# Side-chain edits in a minibinder against a DUF3052 protein

The target is a DUF3052 domain-containing protein from Flavobacteriaceae.

Target sequence: MSKTTKKLKLQQYSDIYILNKPESFDDTFKDISYSESIVTTSCVECALVFSQTKDEFINQMLTLFPRLLDHSVVWVFYPNDTSISEISKLHIELDWDFLGDYRLKPTKLIAIDNTWNAMKIKKIHV

Starting binder sequence: SEEDRREAERRYRESQALLRRFQETGDEEFFDQILRIIEDTAREYDDSEAADEFIYAMWSEMYEVENQ

The two are predicted to dock like this:
């Protein structure tokens, strides 16, 4: 089991979705079962979403958000060489007006390796 | 640990000063400096409750300032 899988505590989930995964992560997740598409599911408990731009993140979240449960966990993977302003936009622009009635809140930041960070976000209730 | 908590408190005070400078000047470089401190802290401290508390507190304050 990879160091990344342990850091994210992925072993506690039976169904994991990994979206937009780069090939460099193929070996990282080879020891767990995951789906690369959410098209055939109505509920997502745990998703890993790889995003390099604000627009990419927004588009992925618009598709994912209606499938999230109250306790769902989303890990956003983004590159370390991403501009600070792009990171702040991803982090700060998560608001009700942006995603309709949904509110996402960052709760944890983990350095995955020298190239990638992962930000944990959770859905909160009104 | 106690050492982790003292360092987190130091970074929190440093970050708050930078946030005040951002509010006073509008210069995004101060905001960017806070984000770098946050990312450095996440890289330096694995499984540290004090580090996680610092990151969460500063994210919350930065969000409030940006969305006032």
């Amino acid at each position: 089991m990879s160091k990344t899988t342990k850091k994210l505590k992925l072993q506690q989930y039976s169904d994991i979705y990994i979206l937009n995964k780069p090939e460099s992560f193929d070996d990282t997740f080879k020891d767990i079962s995951y789906s690369e598409s959410i098209v055939t599911t109505s509920c997502v408990e745990c998703a890993l979403v790889f995003s390099q731009t604000k627009d990419e993140f927004i588009n992925q979240m618009l598709t994912l958000f209606p499938r999230l449960l109250d306790h769902s966990v989303v890990w956003v993977f983004y590159p370390n060489d991403t501009s600070i302003s792009e990171i702040s936009k991803l982090h700060i622009e998560l608001d009700w007006d942006f995603l309709g009635d949904y509110r996402l809140k960052p709760t944890k930041l983990i350095a995955i390796d020298n190239t990638w960070n992962a930000m944990k976000i959770k859905k909160i209730h009104v | 640990s106690e050492e982790d908590r003292r360092e987190a408190e130091r970074r929190y005070r440093e970050s708050q000063a930078l946030l005040r400078r951002f509010q006073e000047t509008g210069d995004e470089e101060f905001f960017d400096q806070i984000l770098r401190i946050i990312e450095d802290t996440a890289r330096e401290y694995d499984d540290s409750e004090a580090a996680d508390e610092f990151i969460y507190a500063m994210w919350s304050e930065m969000y409030e300032v940006e969305n006032q």

All structures and binding outcomes described here come from computational prediction, not from measurement.

## D32N+E39R+Y56R

The mutant D32N+E39R+Y56R is computed to be unfavorable relative to the starting design. Before the edits, binder E39 in helix 2 donates or accepts a hydrogen bond at target Y78, binder Y56 in helix 3 rests against target T107, and binder D32 in helix 2 has no lasting partner. Afterward, the binder cannot be placed reliably. Charge reversal at position 39 and loss of the ring at 56 are both plausible causes, but this mutant cannot separate the edits.

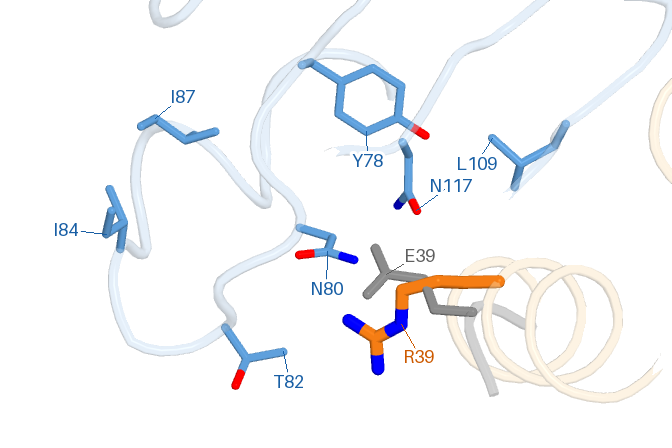
Binder edit E39R with target residues including Y78, L109 and N117, showing the old side chain in gray, the new one in orange and the target's residues in blue. Throughout, dashed lines are the polar contacts of just the one model drawn; the discussion ignores those that don't recur across predictions.

## W59H

W59H, also made on the starting design, is computed to be unfavorable. From helix 3, the tryptophan covers the target strand from P106 through L109 and reaches target M119. With histidine, no dependable binding arrangement emerges. The smaller, more polar ring is probably a poor match for the nonpolar surface of this patch.

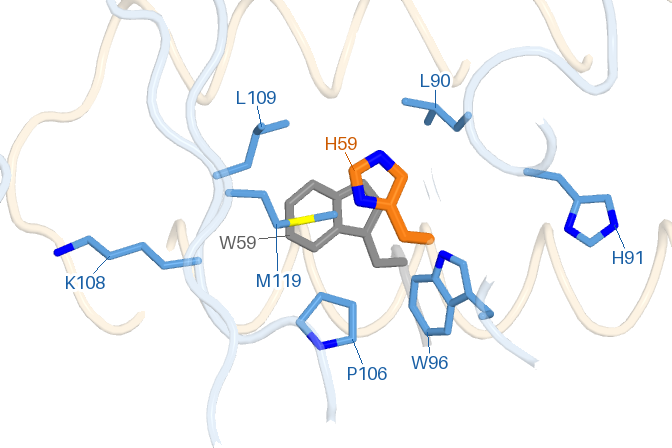
Binder edit W59H with target residues including W96, P106, K108, L109 and M119.

## E66M

E66M is computed to be favorable, and this mutant becomes the best design so far. The glutamate, near the end of helix 3, has no persistent contact, and the methionine only grazes target D97. Nearby, binder Y63 gains packing against target L99. Removing a negative charge near an aspartate may let this end of the helix settle closer to the target.

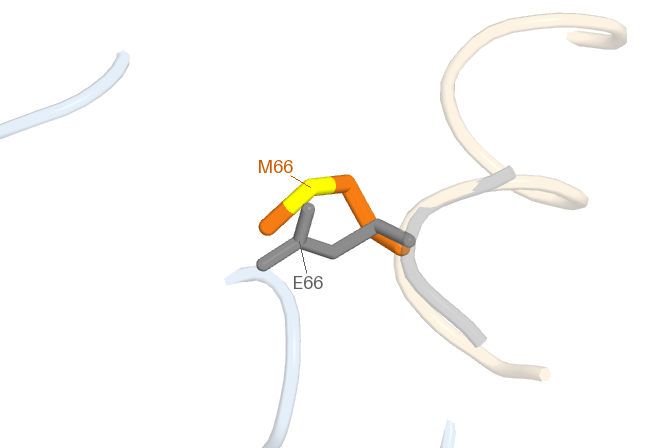
Binder edit E66M, with the old binder laid onto the new pose and no target residue close enough to be drawn.

## D46E

Against the best design so far, the computed effect of D46E is unfavorable. Both aspartate and glutamate at this binder loop position form salt bridges with target K3 and K7, so the contacts do not explain the difference. One possibility is that the longer side chain gives up more freedom to make the same pairing.

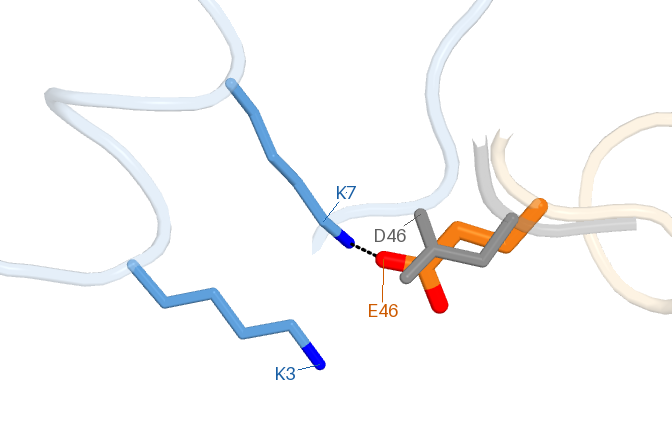
Binder edit D46E with target K3 and K7.

## Y56R

Made alone, Y56R is computed to be unfavorable. The binder's tyrosine lies against target K105 and T107, whereas arginine keeps only a marginal touch on T107. The edit removes a flat packing surface and also brings a positive charge near a target lysine, where repulsion may add a cost.

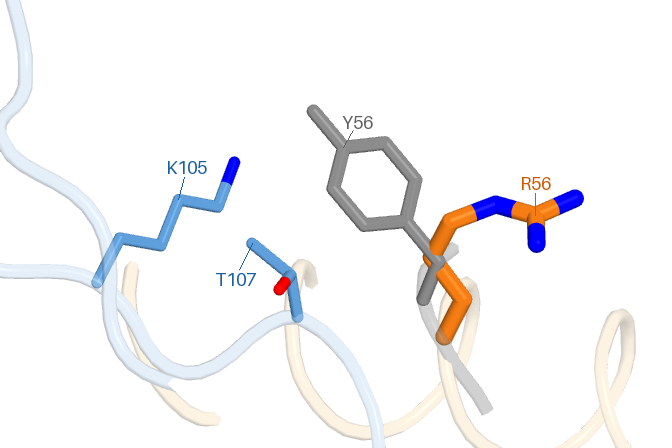
Binder edit Y56R with target K105 and T107.

## D52W

For D52W, the computed outcome is strongly unfavorable. The aspartate in binder helix 3 forms a salt bridge with target K108, and the mutant has no well-defined position on the target. Tryptophan both cancels the charge and adds a large, rigid ring, so the lost ion pair, crowding or both could be responsible.

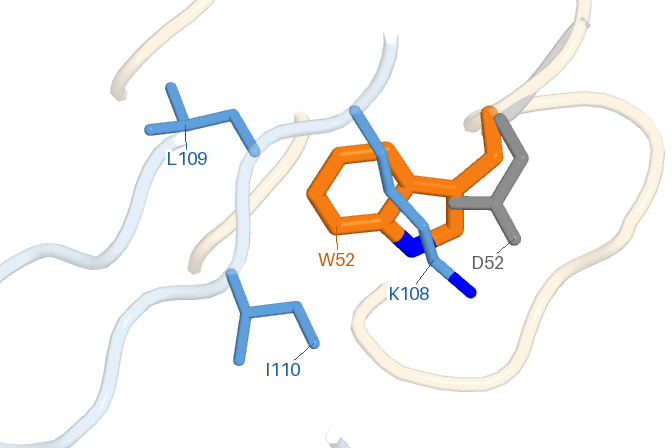
Binder edit D52W, laid onto the earlier design's pose, with target K108, L109 and I110.

## L35M

The edit L35M is computed to be favorable and joins E66M in the best design so far. Leucine and methionine at this helix 2 position each make only glancing contact with target W96, which leaves the gain unexplained. An unbranched, flexible side chain may simply fit more easily while remaining hydrophobic.

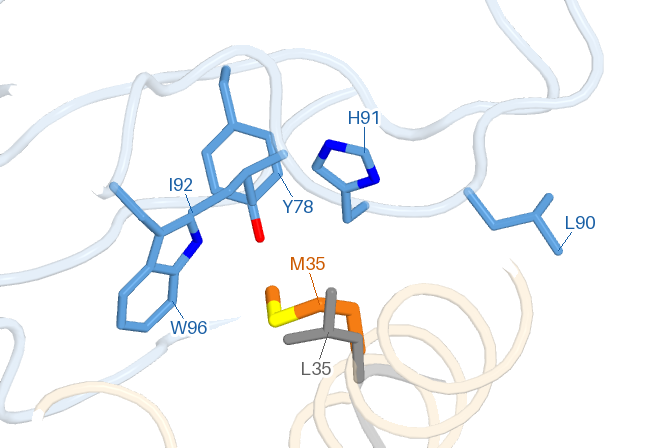
Binder edit L35M with target Y78, L90, H91, I92 and W96.

## A42F

A42F is computed to be strongly unfavorable. The methyl group of binder A42, in helix 2, sits directly against target L109, and with phenylalanine the binder's placement becomes uncertain. The helix probably approaches the target strand too closely here to leave room for a ring.

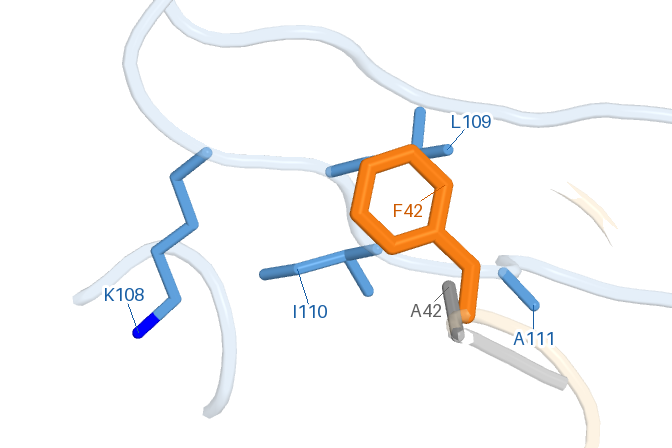
Binder edit A42F, laid onto the earlier design's pose, with target K108, L109, I110 and A111.

## R43S

The R43S mutant is computed to be highly unfavorable. Binder R43 extends from helix 2 across target A111 and forms hydrogen bonds with target N117 and the backbone of target D113. The serine version yields no trustworthy complex. Serine can also donate a hydrogen bond, but it presumably lacks the reach to replace arginine, whose long stem supplies packing while its tip engages polar groups.

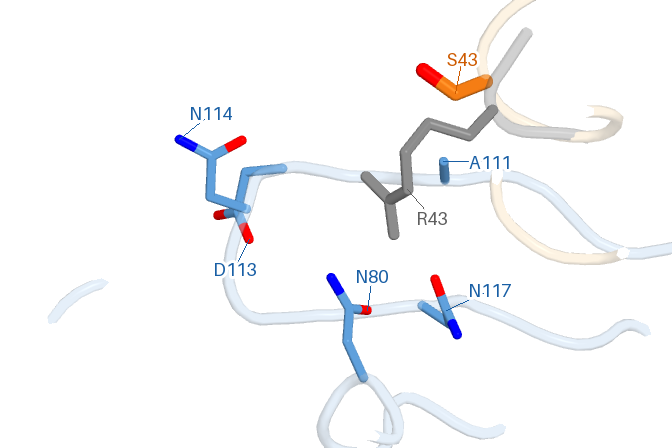
Binder edit R43S with target N80, A111, D113, N114 and N117.

## Y63V

With Y63V, the computed result is strongly unfavorable. Binder Y63, in helix 3, nestles among target W96, L99, G100, L104, K105, P106 and I124, and forms hydrogen bonds to the backbone of L99 and L104. Valine leaves the binding arrangement unresolved. Its short side chain probably cannot fill this pocket, and its branching next to the backbone is less suited to a helix.

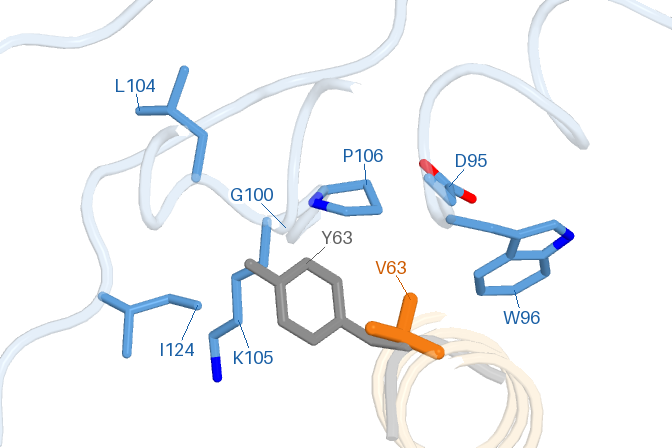
Binder edit Y63V with target residues including W96, G100, L104, K105 and I124.

## A42I

A42I is computed to be highly unfavorable. Where the binder's alanine fits against target L109, isoleucine gives no reliable docking at all. Since an aliphatic side chain fares as poorly as phenylalanine, the likely problem is bulk rather than aromatic character.

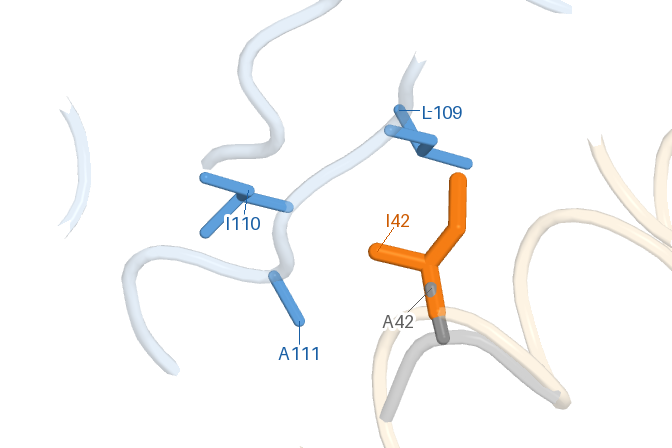
Binder edit A42I, laid onto the earlier design's pose, with target L109, I110 and A111.

## F31I+D32R+W59F

Together, F31I+D32R+W59F are computed to be favorable, and all three join L35M and E66M in the best design so far. In helix 2, binder I31 only brushes target W96, against which F31 had packed, and binder R32 gives up the hydrogen bond from D32 to target H91 without finding a steady partner. In helix 3, F59 keeps the tryptophan's contacts with target W96, P106 through L109, and M119.

Elsewhere, binder I38 gains packing against target L109, while the salt bridge from binder D52 to target K108 disappears, suggesting that this ion pair is dispensable here. Smaller hydrophobic side chains may let the helices seat differently, but no single edit can be given the credit.

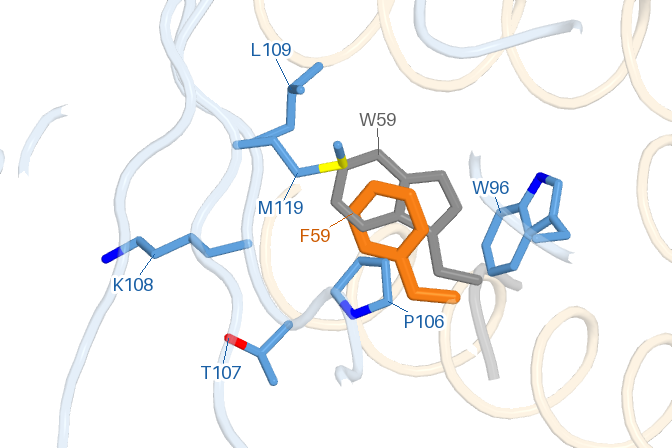
Binder edit W59F with target W96, P106, T107, K108, L109 and M119.

## R43L+F59L+Y63F

The combination R43L+F59L+Y63F is computed to be strongly unfavorable, and the binder adopts a different pose. Binder L43 meets target I110 and cannot make the arginine's hydrogen bonds. Binder L59 retains only target W96 and P106, while binder F63 loses the bond to the target L99 backbone and lies against target L90, H91 and W96. Stripping polar groups and shrinking a central side chain together probably removes much of what specifies the binder's orientation.

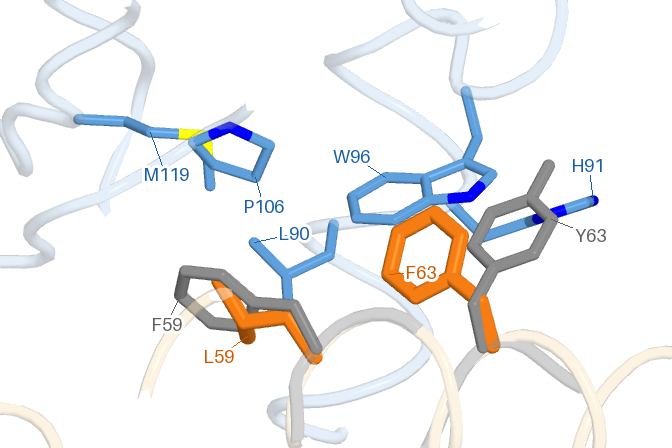
Binder edits Y63F and F59L, with the old binder laid onto the new pose, and target L90, H91, W96, P106 and M119.

## R32M+E39D+Y56R

R32M+E39D+Y56R is computed to be unfavorable. Binder E39 forms a hydrogen bond with target Y78 and presses against Y78 and L109, whereas D39 merely skims target L109 and N117. Binder M32 gains a faint contact with target K89, binder R56 loosens the contact with target T107, and binder I38 loses its packing with target L109. Aspartate may be too short to reach the target tyrosine, although Y56R, unfavorable alone, could also account for the result.

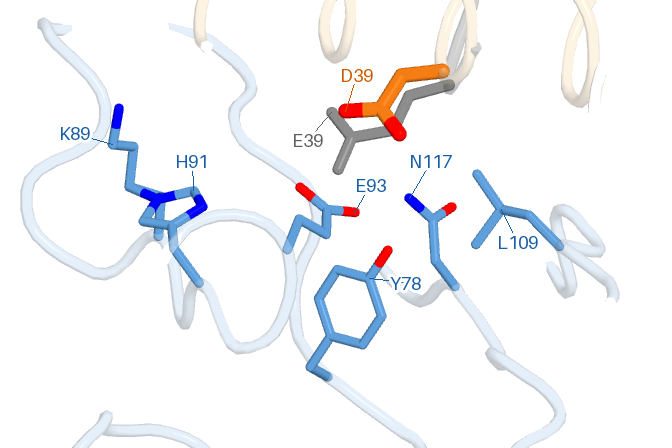
Binder edit E39D with target residues including Y78, L109 and N117.

## A42L+F59A+N67H

The computed effect of A42L+F59A+N67H is strongly unfavorable. The binder shifts to another pose, in which its L42 spreads from the alanine's contact at target L109 to span P106 through L109, with a backbone-to-backbone hydrogen bond to L109. Binder A59 keeps only target W96, and binder H67, at the end of helix 3, loses the asparagine's contact with target G100. Added bulk at 42 and a missing ring at 59 could each promote this rearrangement.

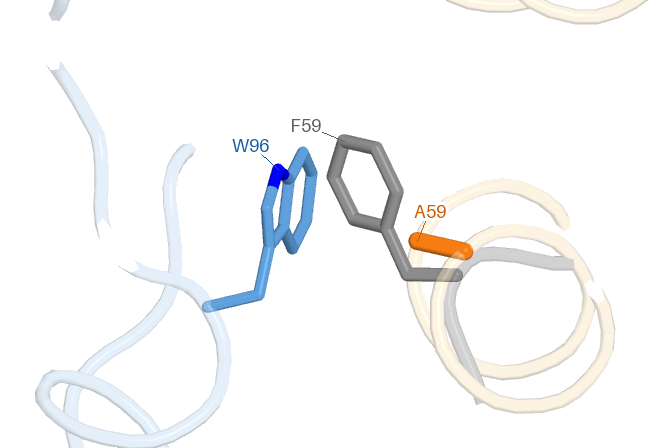
Binder edit F59A, with the old binder laid onto the new pose, and target W96.

## A42Y

On its own, A42Y is computed to be strongly unfavorable. In place of the alanine's simple contact with target L109, the tyrosine touches target P106, T107, L109 and M119, and its backbone forms a hydrogen bond with that of L109. These contacts belong to a changed pose, on a patch that binder F59 otherwise covers. A residue can thus gain contacts while apparently displacing a better overall arrangement.

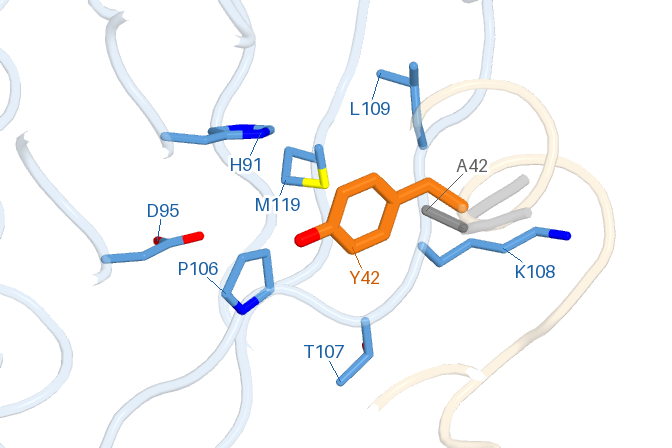
Binder edit A42Y, with the old binder laid onto the new pose, and target residues including P106, T107, L109 and M119.

## Y63L

Y63L is computed to be roughly neutral, and the best design so far keeps its tyrosine. Leucine holds on to target W96, L99 and K105 but loses target G100, L104 and I124, along with the hydrogen bond to the L99 backbone. Meanwhile, binder Y56 gains packing and a hydrogen bond with target K105, which may compensate. Leucine reaches farther than valine and suits a helix better, which could explain why it is tolerated.

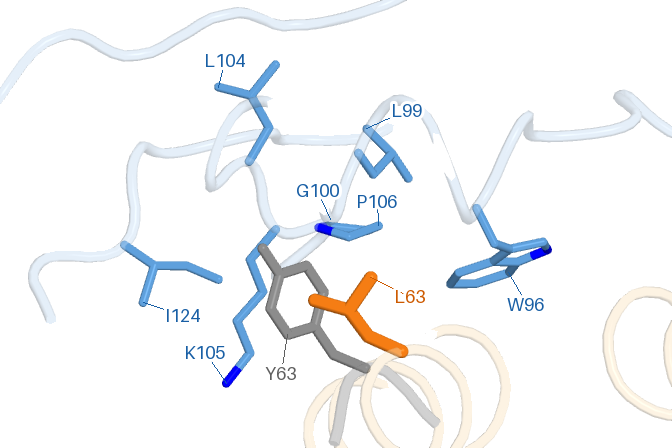
Binder edit Y63L with target residues including W96, L99, L104, K105 and I124.

## Y56E

Y56E makes little computed difference and is not carried forward. Like arginine, glutamate reduces the tyrosine's packing against target T107 to a light touch, so losing the ring is unlikely to be the whole reason Y56R is unfavorable. Charge may matter more, since an acid should suit nearby target K105 better than a base, although the two edits are made on different backgrounds.

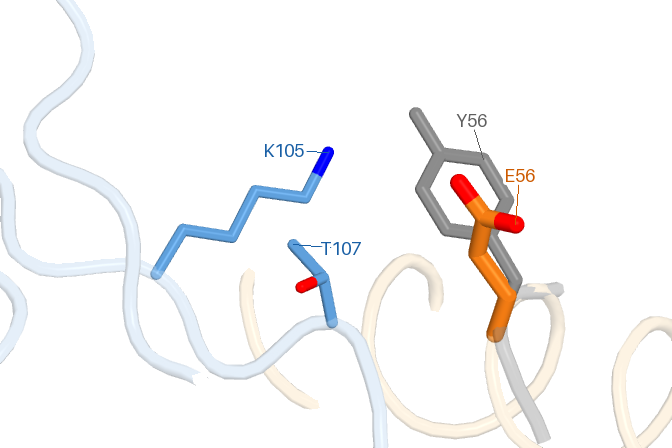
Binder edit Y56E with target K105 and T107.

## F31I+D32R+L35M+W59F+E66M

The best design overall carries F31I+D32R+L35M+W59F+E66M. It is computed to be far more favorable than the starting design, and its interface is predicted with confidence.

Final binder sequence: SEEDRREAERRYRESQALLRRFQETGDEEFIRQIMRIIEDTAREYDDSEAADEFIYAMFSEMYEVMNQ

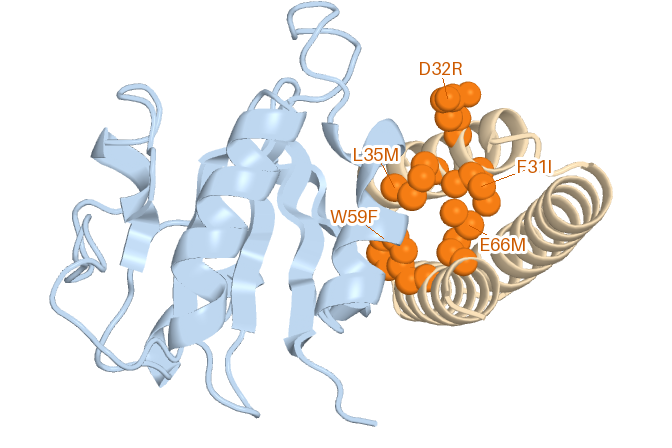
The whole final complex, with the target in pale blue, the binder in pale orange and the side chains that differ from the start as orange spheres.

## What this target wants from a binder

The predictions favor a binder that lays helices 2 and 3 over the target surface around L109 and W96. On helix 2, they favor alanine at 42 for a close approach to target L109, supported by I38, and arginine at 43 to reach target N117 and the D113 backbone. Glutamate at 39 supplies the hydrogen bond to target Y78, though its contribution is never isolated. In the binder's loop, aspartate at 46 is preferred to glutamate opposite target K3 and K7.

On helix 3, the predictions favor a hydrophobic aromatic ring at 59, with phenylalanine covering the same patch as tryptophan, and a sizable side chain at 63, either tyrosine or leucine. Position 56 accepts tyrosine or glutamate. Methionine is favored at binder positions 35 and 66, both near target W96.

The edits to avoid, by these predictions, are added bulk at binder position 42, serine at 43, tryptophan at 52, arginine at 56, histidine at 59 and valine at 63. New contacts deserve caution when they come with a changed pose, since every mutant here that settles into a different one is computed to be strongly unfavorable.